# Mutations in a minibinder against ribosomal protein L14

The target was ribosomal protein L14 from Vermamoeba vermiformis.

Target sequence: MLQHESRVTIVDNSGAKKVMVIQKLGGSNKGLVRQGQVAVVVVKDSDLTRKKTHRSTIHRALVIRSKISLPRTNTFRIRFDETAAILVNKKNLPLGSRIRGPVLQELCEKFPFIGTLSQVII

Starting binder sequence: HTERFVAGNPLAILKRGKDPNKFMVELMKRDPKDPDGPFTGSTKFFIEPNSPTVSEKQLKELRDWIQSIVENAQARQ

Predicted complex (target, then binder):
């Protein structure tokens, strides 16, 4: 299973604030969770007023930023200083209505809703 | 060395530290309700060149790309 590096900040407005990855969906369960991967998570910190995303509830999360380096051009690579995700349902549609911070252009191509929920695309 | 890229509310800051081949960008924004207010909210990402040296042409391309990020973000508001 994924290790303790699997703690992830939720950057949407779904109510969850921090989650822990229980299992990666698809492919190997080994290694770090990358941008564009969906994982099963348990809520570790949340907005107290939102019952749906209370602590210990199980959800799916789509990783939108990670510390894994990505090529941007033939000249440069980028990587983030955080691992961030948003909550999604079984159909990979968002639970929240906004994403805080930048998203990758390739994620907007793979999951078109990401572009509509975010302001900064890199 | 730092450089600021501003297009209204979005701000990007390009930083170059001790390693001349490592850059960091900090993205922030200003509250649109307070146009003279502070830039807040910080997301950082690192930029690493694919080669051991970075030419002035490549630096110009990087700066132009960063400027386009903030301009596109402002246009999407």
């Amino acid at each position: 299973m994924l290790q303790h590096e699997s703690r992830v900040t939720i950057v949407d407005n779904s109510g969850a604030k921090k989650v822990m990855v229980i299992q990666k969906l698809g492919g190997s369960n080994k290694g770090l969770v990358r941008q564009g991967q969906v994982a099963v998570v348990v809520v570790k910190d949340s907005d107290l007023t939102r019952k749906k995303t209370h602590r210990s509830t199980i959800h799916r999360a789509l990783v939108i930023r990670s510390k894994i380096s990505l090529p941007r051009t033939n000249t440069f690579r980028i990587r983030f200083d955080e691992t961030a995700a948003i909550l999604v349902n079984k159909k990979n549609l968002p639970l929240g209505s906004r994403i805080r911070g930048p998203v990758l252009q390739e994620l907007c191509e793979k999951f078109p809703f990401i572009g509509t929920l975010s302001q900064v695309i890199i | 060395h730092t450089e600021r890229f501003v297009a209204g509310n979005p701000l990007a800051i390009l930083k170059r530290g001790k390693d001349p081949n490592k850059f960091m960008v900090e993205l922030m924004k200003r509250d649109p309700k307070d146009p003279d207010g502070p830039f807040t909210g910080s997301t950082k990402f690192f930029i690493e060149p694919n080669s051991p040296t970075v030419s002035e042409k490549q630096l110009k391309e990087l700066r132009d790309w960063i400027q386009s990020i903030v301009e596109n973000a402002q246009a999407r508001q």

All structures and binding outcomes described here were computed, not measured.

## The fourth strand and the helix

The first mutation, F45H, replaced a phenylalanine in the binder's fourth strand that lay against target Ile78, Phe80 and Ile122. In the computed complex, the mutant bound far less favorably than the parent sequence and was discarded. It could not be placed reliably on the target, so its contacts were unknown. The smaller, more polar histidine ring was probably a poor match for these hydrophobic side chains.

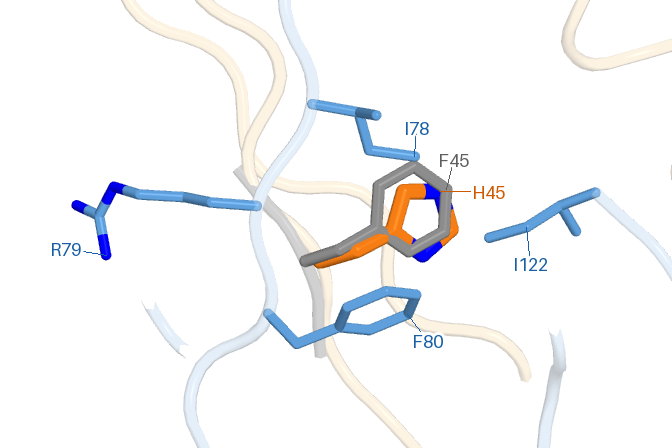
F45H beside target Ile78, Phe80 and Ile122, with the old side chain in gray, the new one in orange and target residues in blue. Dashes in these pictures mark polar contacts in a single prediction; the discussion ignores those that don't recur across predictions.

L62Q and I69L together altered the binder's helix, where Leu62 touched target Phe76 and Ile69 touched target Ile122. The pair was predicted to bind much less tightly than the parent sequence and was dropped. Both new residues kept those partners, but binder Ala73 and Arg76 lost hydrogen bonds to target Gln119. Added polarity at 62 or a different shape at 69 may have shifted the helix.

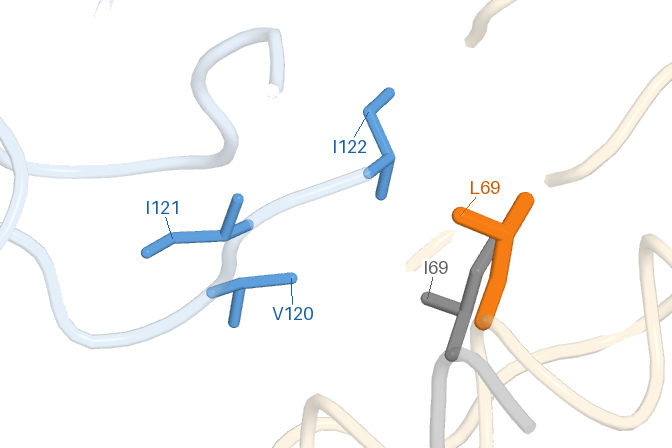
I69L with target Val120, Ile121 and Ile122.

A73S added a hydroxyl to a helix residue that contacted target Val120 and hydrogen-bonded through its backbone to target Gln119. Predicted binding was about equivalent, and the parent sequence was retained. Binder Ser73 still met target Val120, although it and binder Arg76 no longer bonded to target Gln119. Those bonds apparently contributed little.

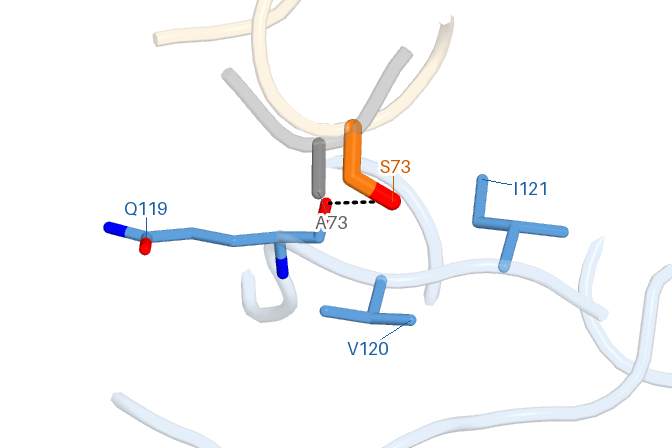
A73S with target Gln119, Val120 and Ile121.

## The loops

F39Y changed a binder loop residue that had no consistent contact with the target. The modeled complex suggested essentially unchanged binding, and the mutation was not kept. The tyrosine also found no steady partner, which probably explained why its hydroxyl made little difference.

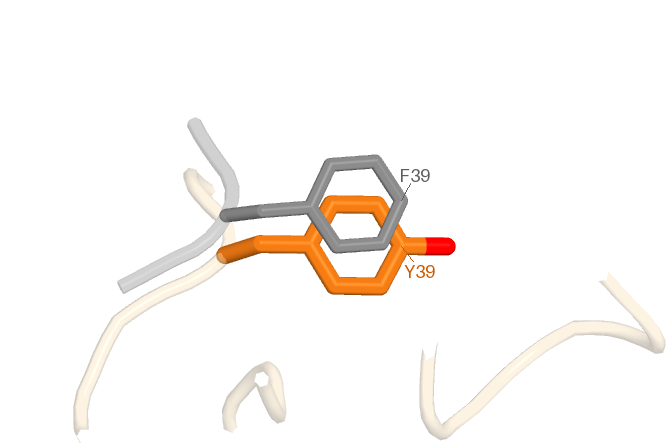
F39Y, with no target residue near enough to be drawn.

N50E replaced the loop residue just after the fourth strand, which rested on target Thr75 and hydrogen-bonded to the backbones of target Asn74 and Thr75. Predicted engagement remained steady, so the parent sequence stood. Binder Glu50 lost the bond to target Asn74 but reached target Phe76 and formed a salt bridge with target Arg77. Binder Lys29 also came near the like-charged target Arg98, and these gains and losses may have canceled.

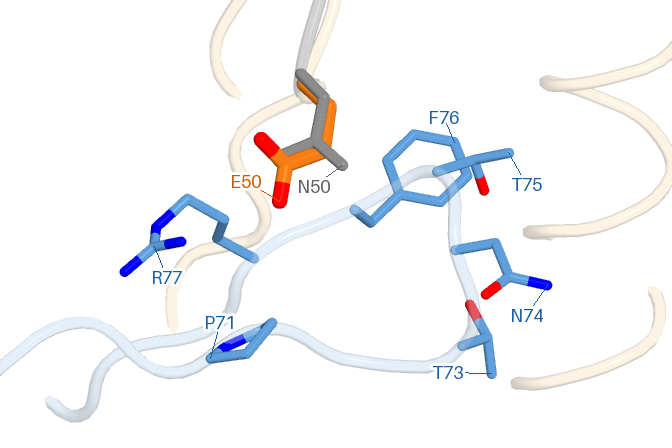
N50E with target Asn74, Thr75, Phe76 and Arg77.

## The third and fourth strands

L27S changed a third-strand leucine that sat against target Pro102. In the computed complex, this mutant bound less favorably than the parent sequence and was set aside. Binder Ser27 made no lasting contact with the target, presumably because it was too short and polar to cover the proline ring as leucine had.

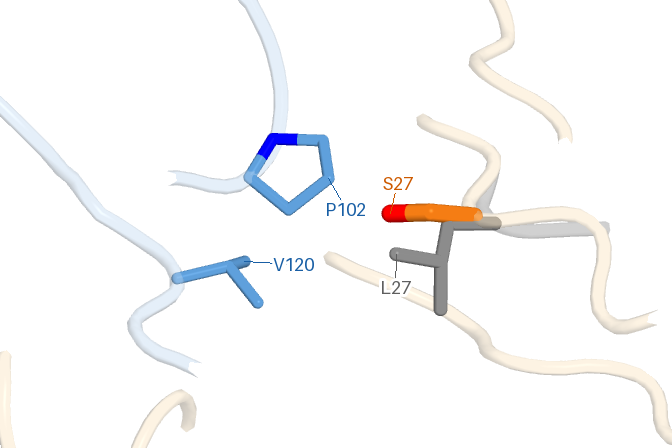
L27S with target Pro102 and Val120.

F45K was then combined with E48T. Binder Phe45 had contacted target Ile78, Phe80 and Ile122, while binder Glu48 had paired with the backbone of target Arg77 and formed a salt bridge with target Arg79. The mutant was expected to bind far less tightly than the parent sequence and was rejected. No dependable bound arrangement emerged. A charge among hydrophobic residues was a plausible cause, consistent with F45H, although removing the acidic side chain could also have contributed.

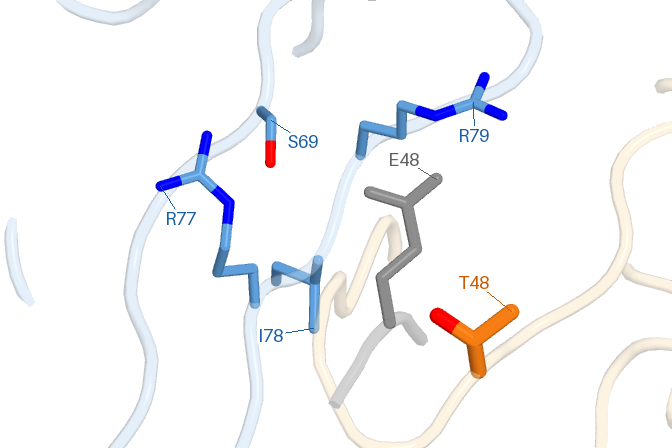
E48T, with the mutant overlaid on the parent sequence's pose, near target Ser69, Arg77, Ile78 and Arg79.

## Around target Thr75 and Phe76

Q58I placed a hydrophobic residue in the helix where glutamine had touched target Thr75 and Phe76. Against the parent sequence, predicted affinity was roughly equivalent, and the mutation was not adopted. Binder Ile58 touched only target Thr75. Target Phe76 gained a contact with binder Trp65 and lost one with binder Pro49, suggesting that the packing rearranged without net benefit.

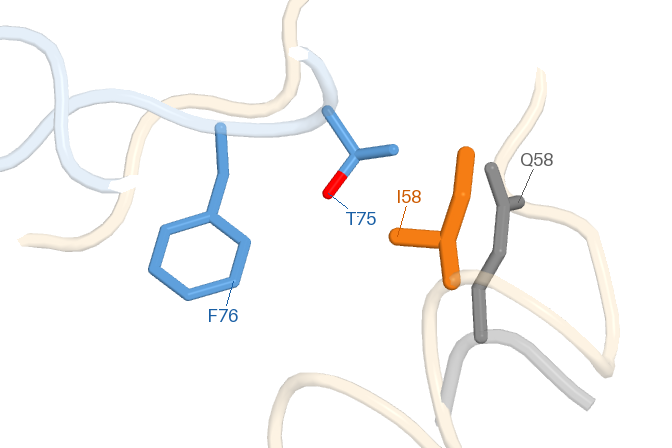
Q58I with target Thr75 and Phe76.

L62T shortened the helix residue that leaned on target Phe76. The modeled complex suggested looser binding than for the parent sequence, and leucine was retained. Binder Thr62 no longer held a contact, and binder Phe45 parted from target Ile78. New polar interactions of binder Glu48 and Asn50 with target Arg77 evidently did not compensate. Threonine's shorter reach and lower helix propensity may both have mattered.

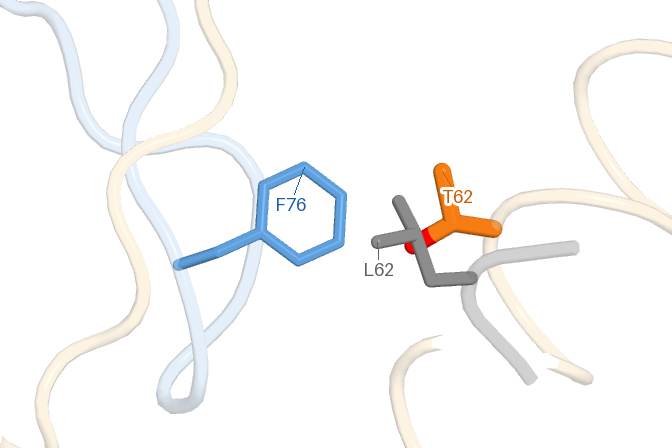
L62T with target Phe76.

N50T and Q58E were introduced together. Binder Asn50 had bonded to the backbones of target Asn74 and Thr75, and binder Gln58 had touched target Thr75 and Phe76. Predicted engagement intensified, and this mutant became the parent sequence. Binder Thr50 kept the earlier bonds, added another to the backbone of target Thr75 and contacted target Arg77, while binder Glu58 touched only target Thr75. The added hydrogen bond or an extra negative charge near an arginine-rich surface could have helped, but neither mutation was tested alone.

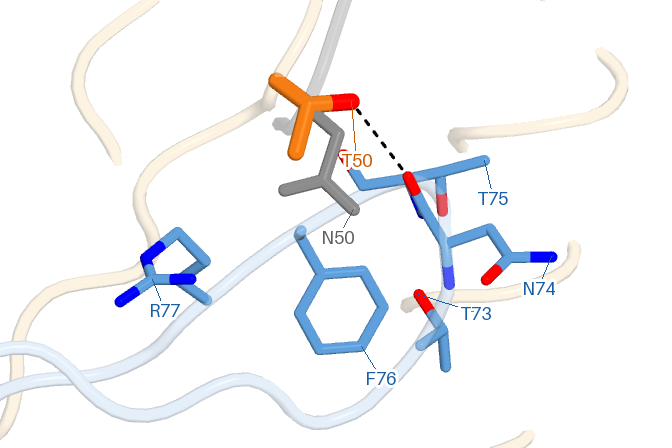
N50T with target Asn74, Thr75, Phe76 and Arg77.

## The paired strands and the surface near target Val120

The next mutant carried L27Y and F46L. Binder Leu27 had covered target Pro102, while binder Phe46 had paired with the backbone of target Arg79 and lain across that residue and target Asp81. In the computed complex, binding was far less favorable than for the parent sequence, and neither mutation was kept. Binder Tyr27 shifted to target Val120, and binder Leu46 held target Arg79 but lost target Asp81. Either change in shape might have disturbed the fit.

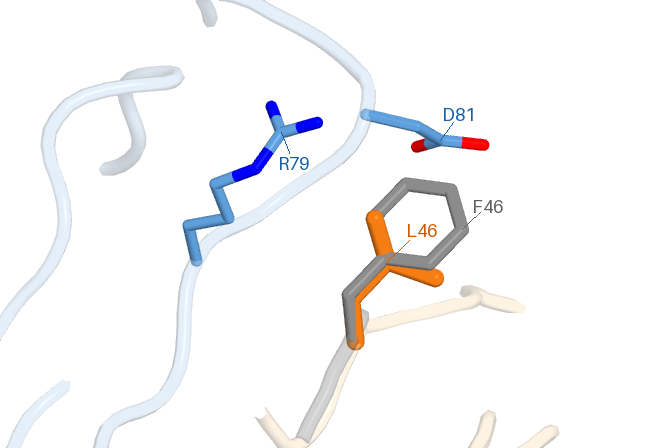
F46L with target Arg79 and Asp81.

E48G and P49E altered the end of the fourth strand. Binder Glu48 had engaged target Ser69, Arg77 and Arg79, whereas binder Pro49 only grazed target Thr75 and Phe76. The pair was predicted to bind much less tightly than the parent sequence and was discarded. Binder Gly48 kept just the backbone pairing with target Arg77, and binder Glu49 met target Phe76. Possible causes included the lost salt bridge, glycine's flexibility within a strand and a charge beside an aromatic ring.

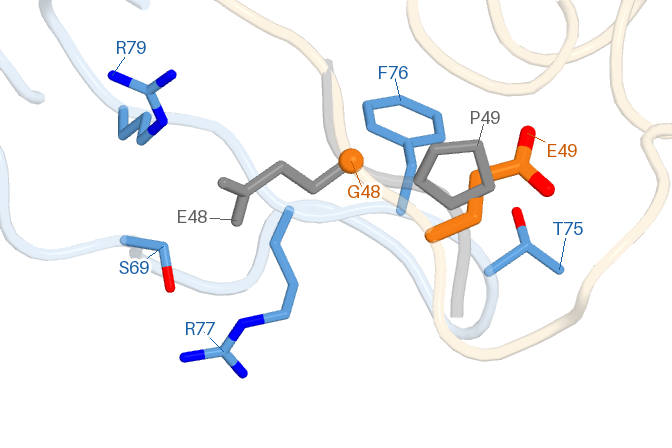
E48G and P49E with target Ser69, Thr75, Phe76, Arg77 and Arg79.

L27Y was next made alone, enlarging the binder residue that faced target Pro102. Predicted binding was far weaker than for the parent sequence, which was retained. Binder Tyr27 touched both target Pro102 and Val120, but binder Asn9 lost a hydrogen bond to target Gln119 and binder Glu48 stopped packing against target Arg77. The bulky ring may have displaced its surroundings. This mutation could therefore have sufficed for the earlier loss with F46L, whose own effect remained unknown.

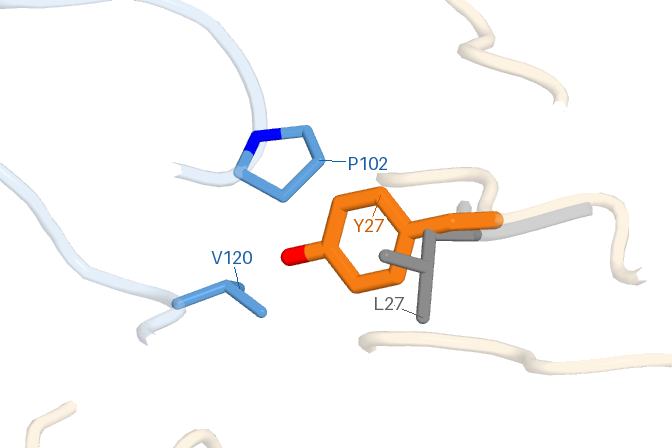
L27Y with target Pro102 and Val120.

F46E and A73N changed binder Phe46, which lay over target Arg79 and Asp81, and binder Ala73, which met target Gln119 and Val120. The modeled complex suggested that they loosened binding, and both were dropped. Binder Glu46 kept only its backbone pairing, forming no salt bridge with target Arg79. Binder Asn73 left target Gln119 and bonded to the backbone of target Ile121. Lost aromatic packing, repulsion from target Asp81 or crowding at binder position 73 could each have been responsible.

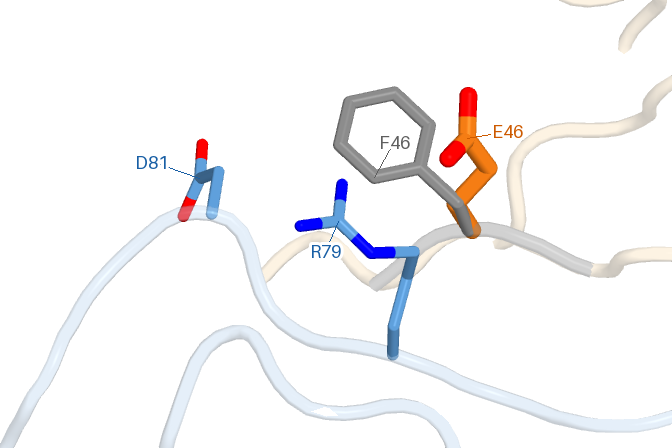
F46E with target Arg79 and Asp81.

## The flanks of the interface

P49Y replaced the fourth-strand proline that lightly brushed target Thr75 and Phe76. Engagement was predicted to strengthen, and the mutant became the parent sequence. Binder Tyr49 packed against both residues and binder Phe46 gained target Phe80, although binder Thr43 and Glu48 gave up some contacts. The aromatic ring probably covered surface that proline could not reach, and tyrosine generally suits a strand better.

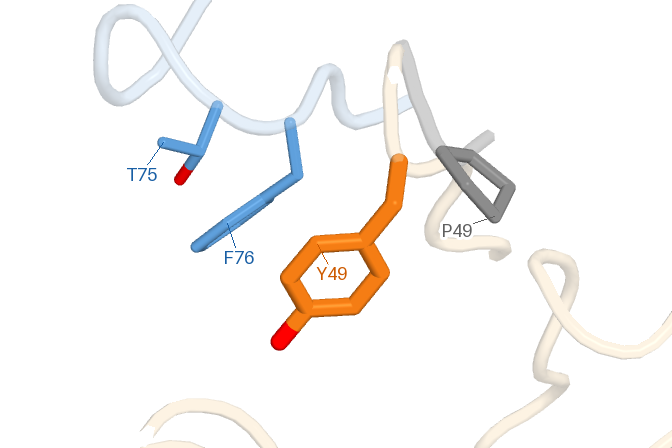
P49Y with target Thr75 and Phe76.

P10F changed a proline in the binder's second strand that touched target Val120. In the computed complex, the mutant bound more favorably than the parent sequence and took its place. Binder Phe10 contacted both target Gln119 and Val120, while binder Lys29 lost a hydrogen bond to target Gln119. The broader nonpolar surface plausibly outweighed that loss.

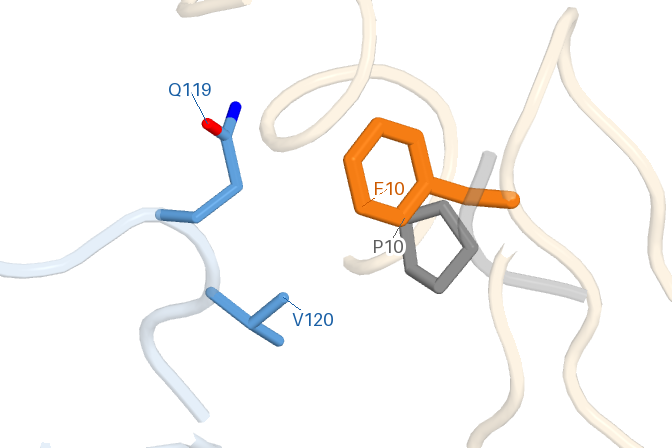
P10F with target Gln119 and Val120.

T50Q lengthened the binder loop residue that hydrogen-bonded to the backbones of target Asn74 and Thr75. The mutant was expected to bind about as tightly as the parent sequence and was not adopted. Binder Gln50 retained only the backbone-to-backbone bond with target Thr75. Together with N50E, this suggested that side-chain hydrogen bonds here were dispensable, and it cautioned against crediting threonine alone for the earlier gain.

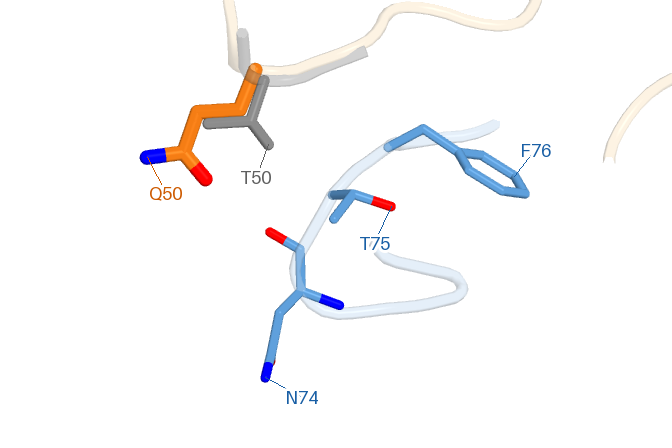
T50Q with target Asn74, Thr75 and Phe76.

## The interface as a whole

The best design carried P10F, P49Y, N50T and Q58E. It was predicted to bind far better than the starting binder, and its interface was modeled with confidence.

Final binder sequence: HTERFVAGNFLAILKRGKDPNKFMVELMKRDPKDPDGPFTGSTKFFIEYTSPTVSEKELKELRDWIQSIVENAQARQ

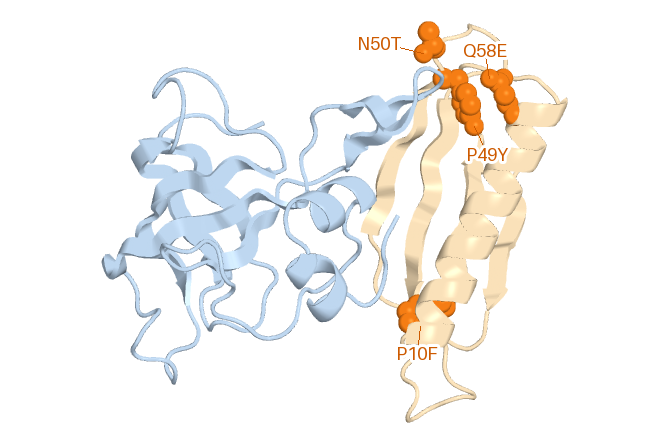
The final complex, with the target in pale blue, the binder in pale orange and side chains that differ from the start as orange spheres.

The predictions favored a binder whose residues 44 to 50 paired backbone to backbone along target Thr75 to Asp81. On that segment they favored phenylalanine at 45 against target Ile78, Phe80 and Ile122, and tyrosine at 49 against target Thr75 and Phe76. Binder Phe46 and Glu48 appeared worth keeping, although each was changed only alongside another mutation. Elsewhere on the binder, they favored an aromatic ring at 10 over target Gln119 and Val120, a medium-sized aliphatic residue at 27 on target Pro102, and leucine at 62. Binder Trp65 and Ile69 added hydrophobic packing in the final model, but their contributions were not isolated.

Binder positions 39, 50 and 58 tolerated the residues tried, and 73 accepted serine. The predictions argued against polar or charged residues at 45, threonine at 62, and either a small polar residue or a bulky tyrosine at 27. Overall, they favored well-fitted nonpolar side chains around an intact strand pairing more consistently than additional hydrogen bonds or salt bridges.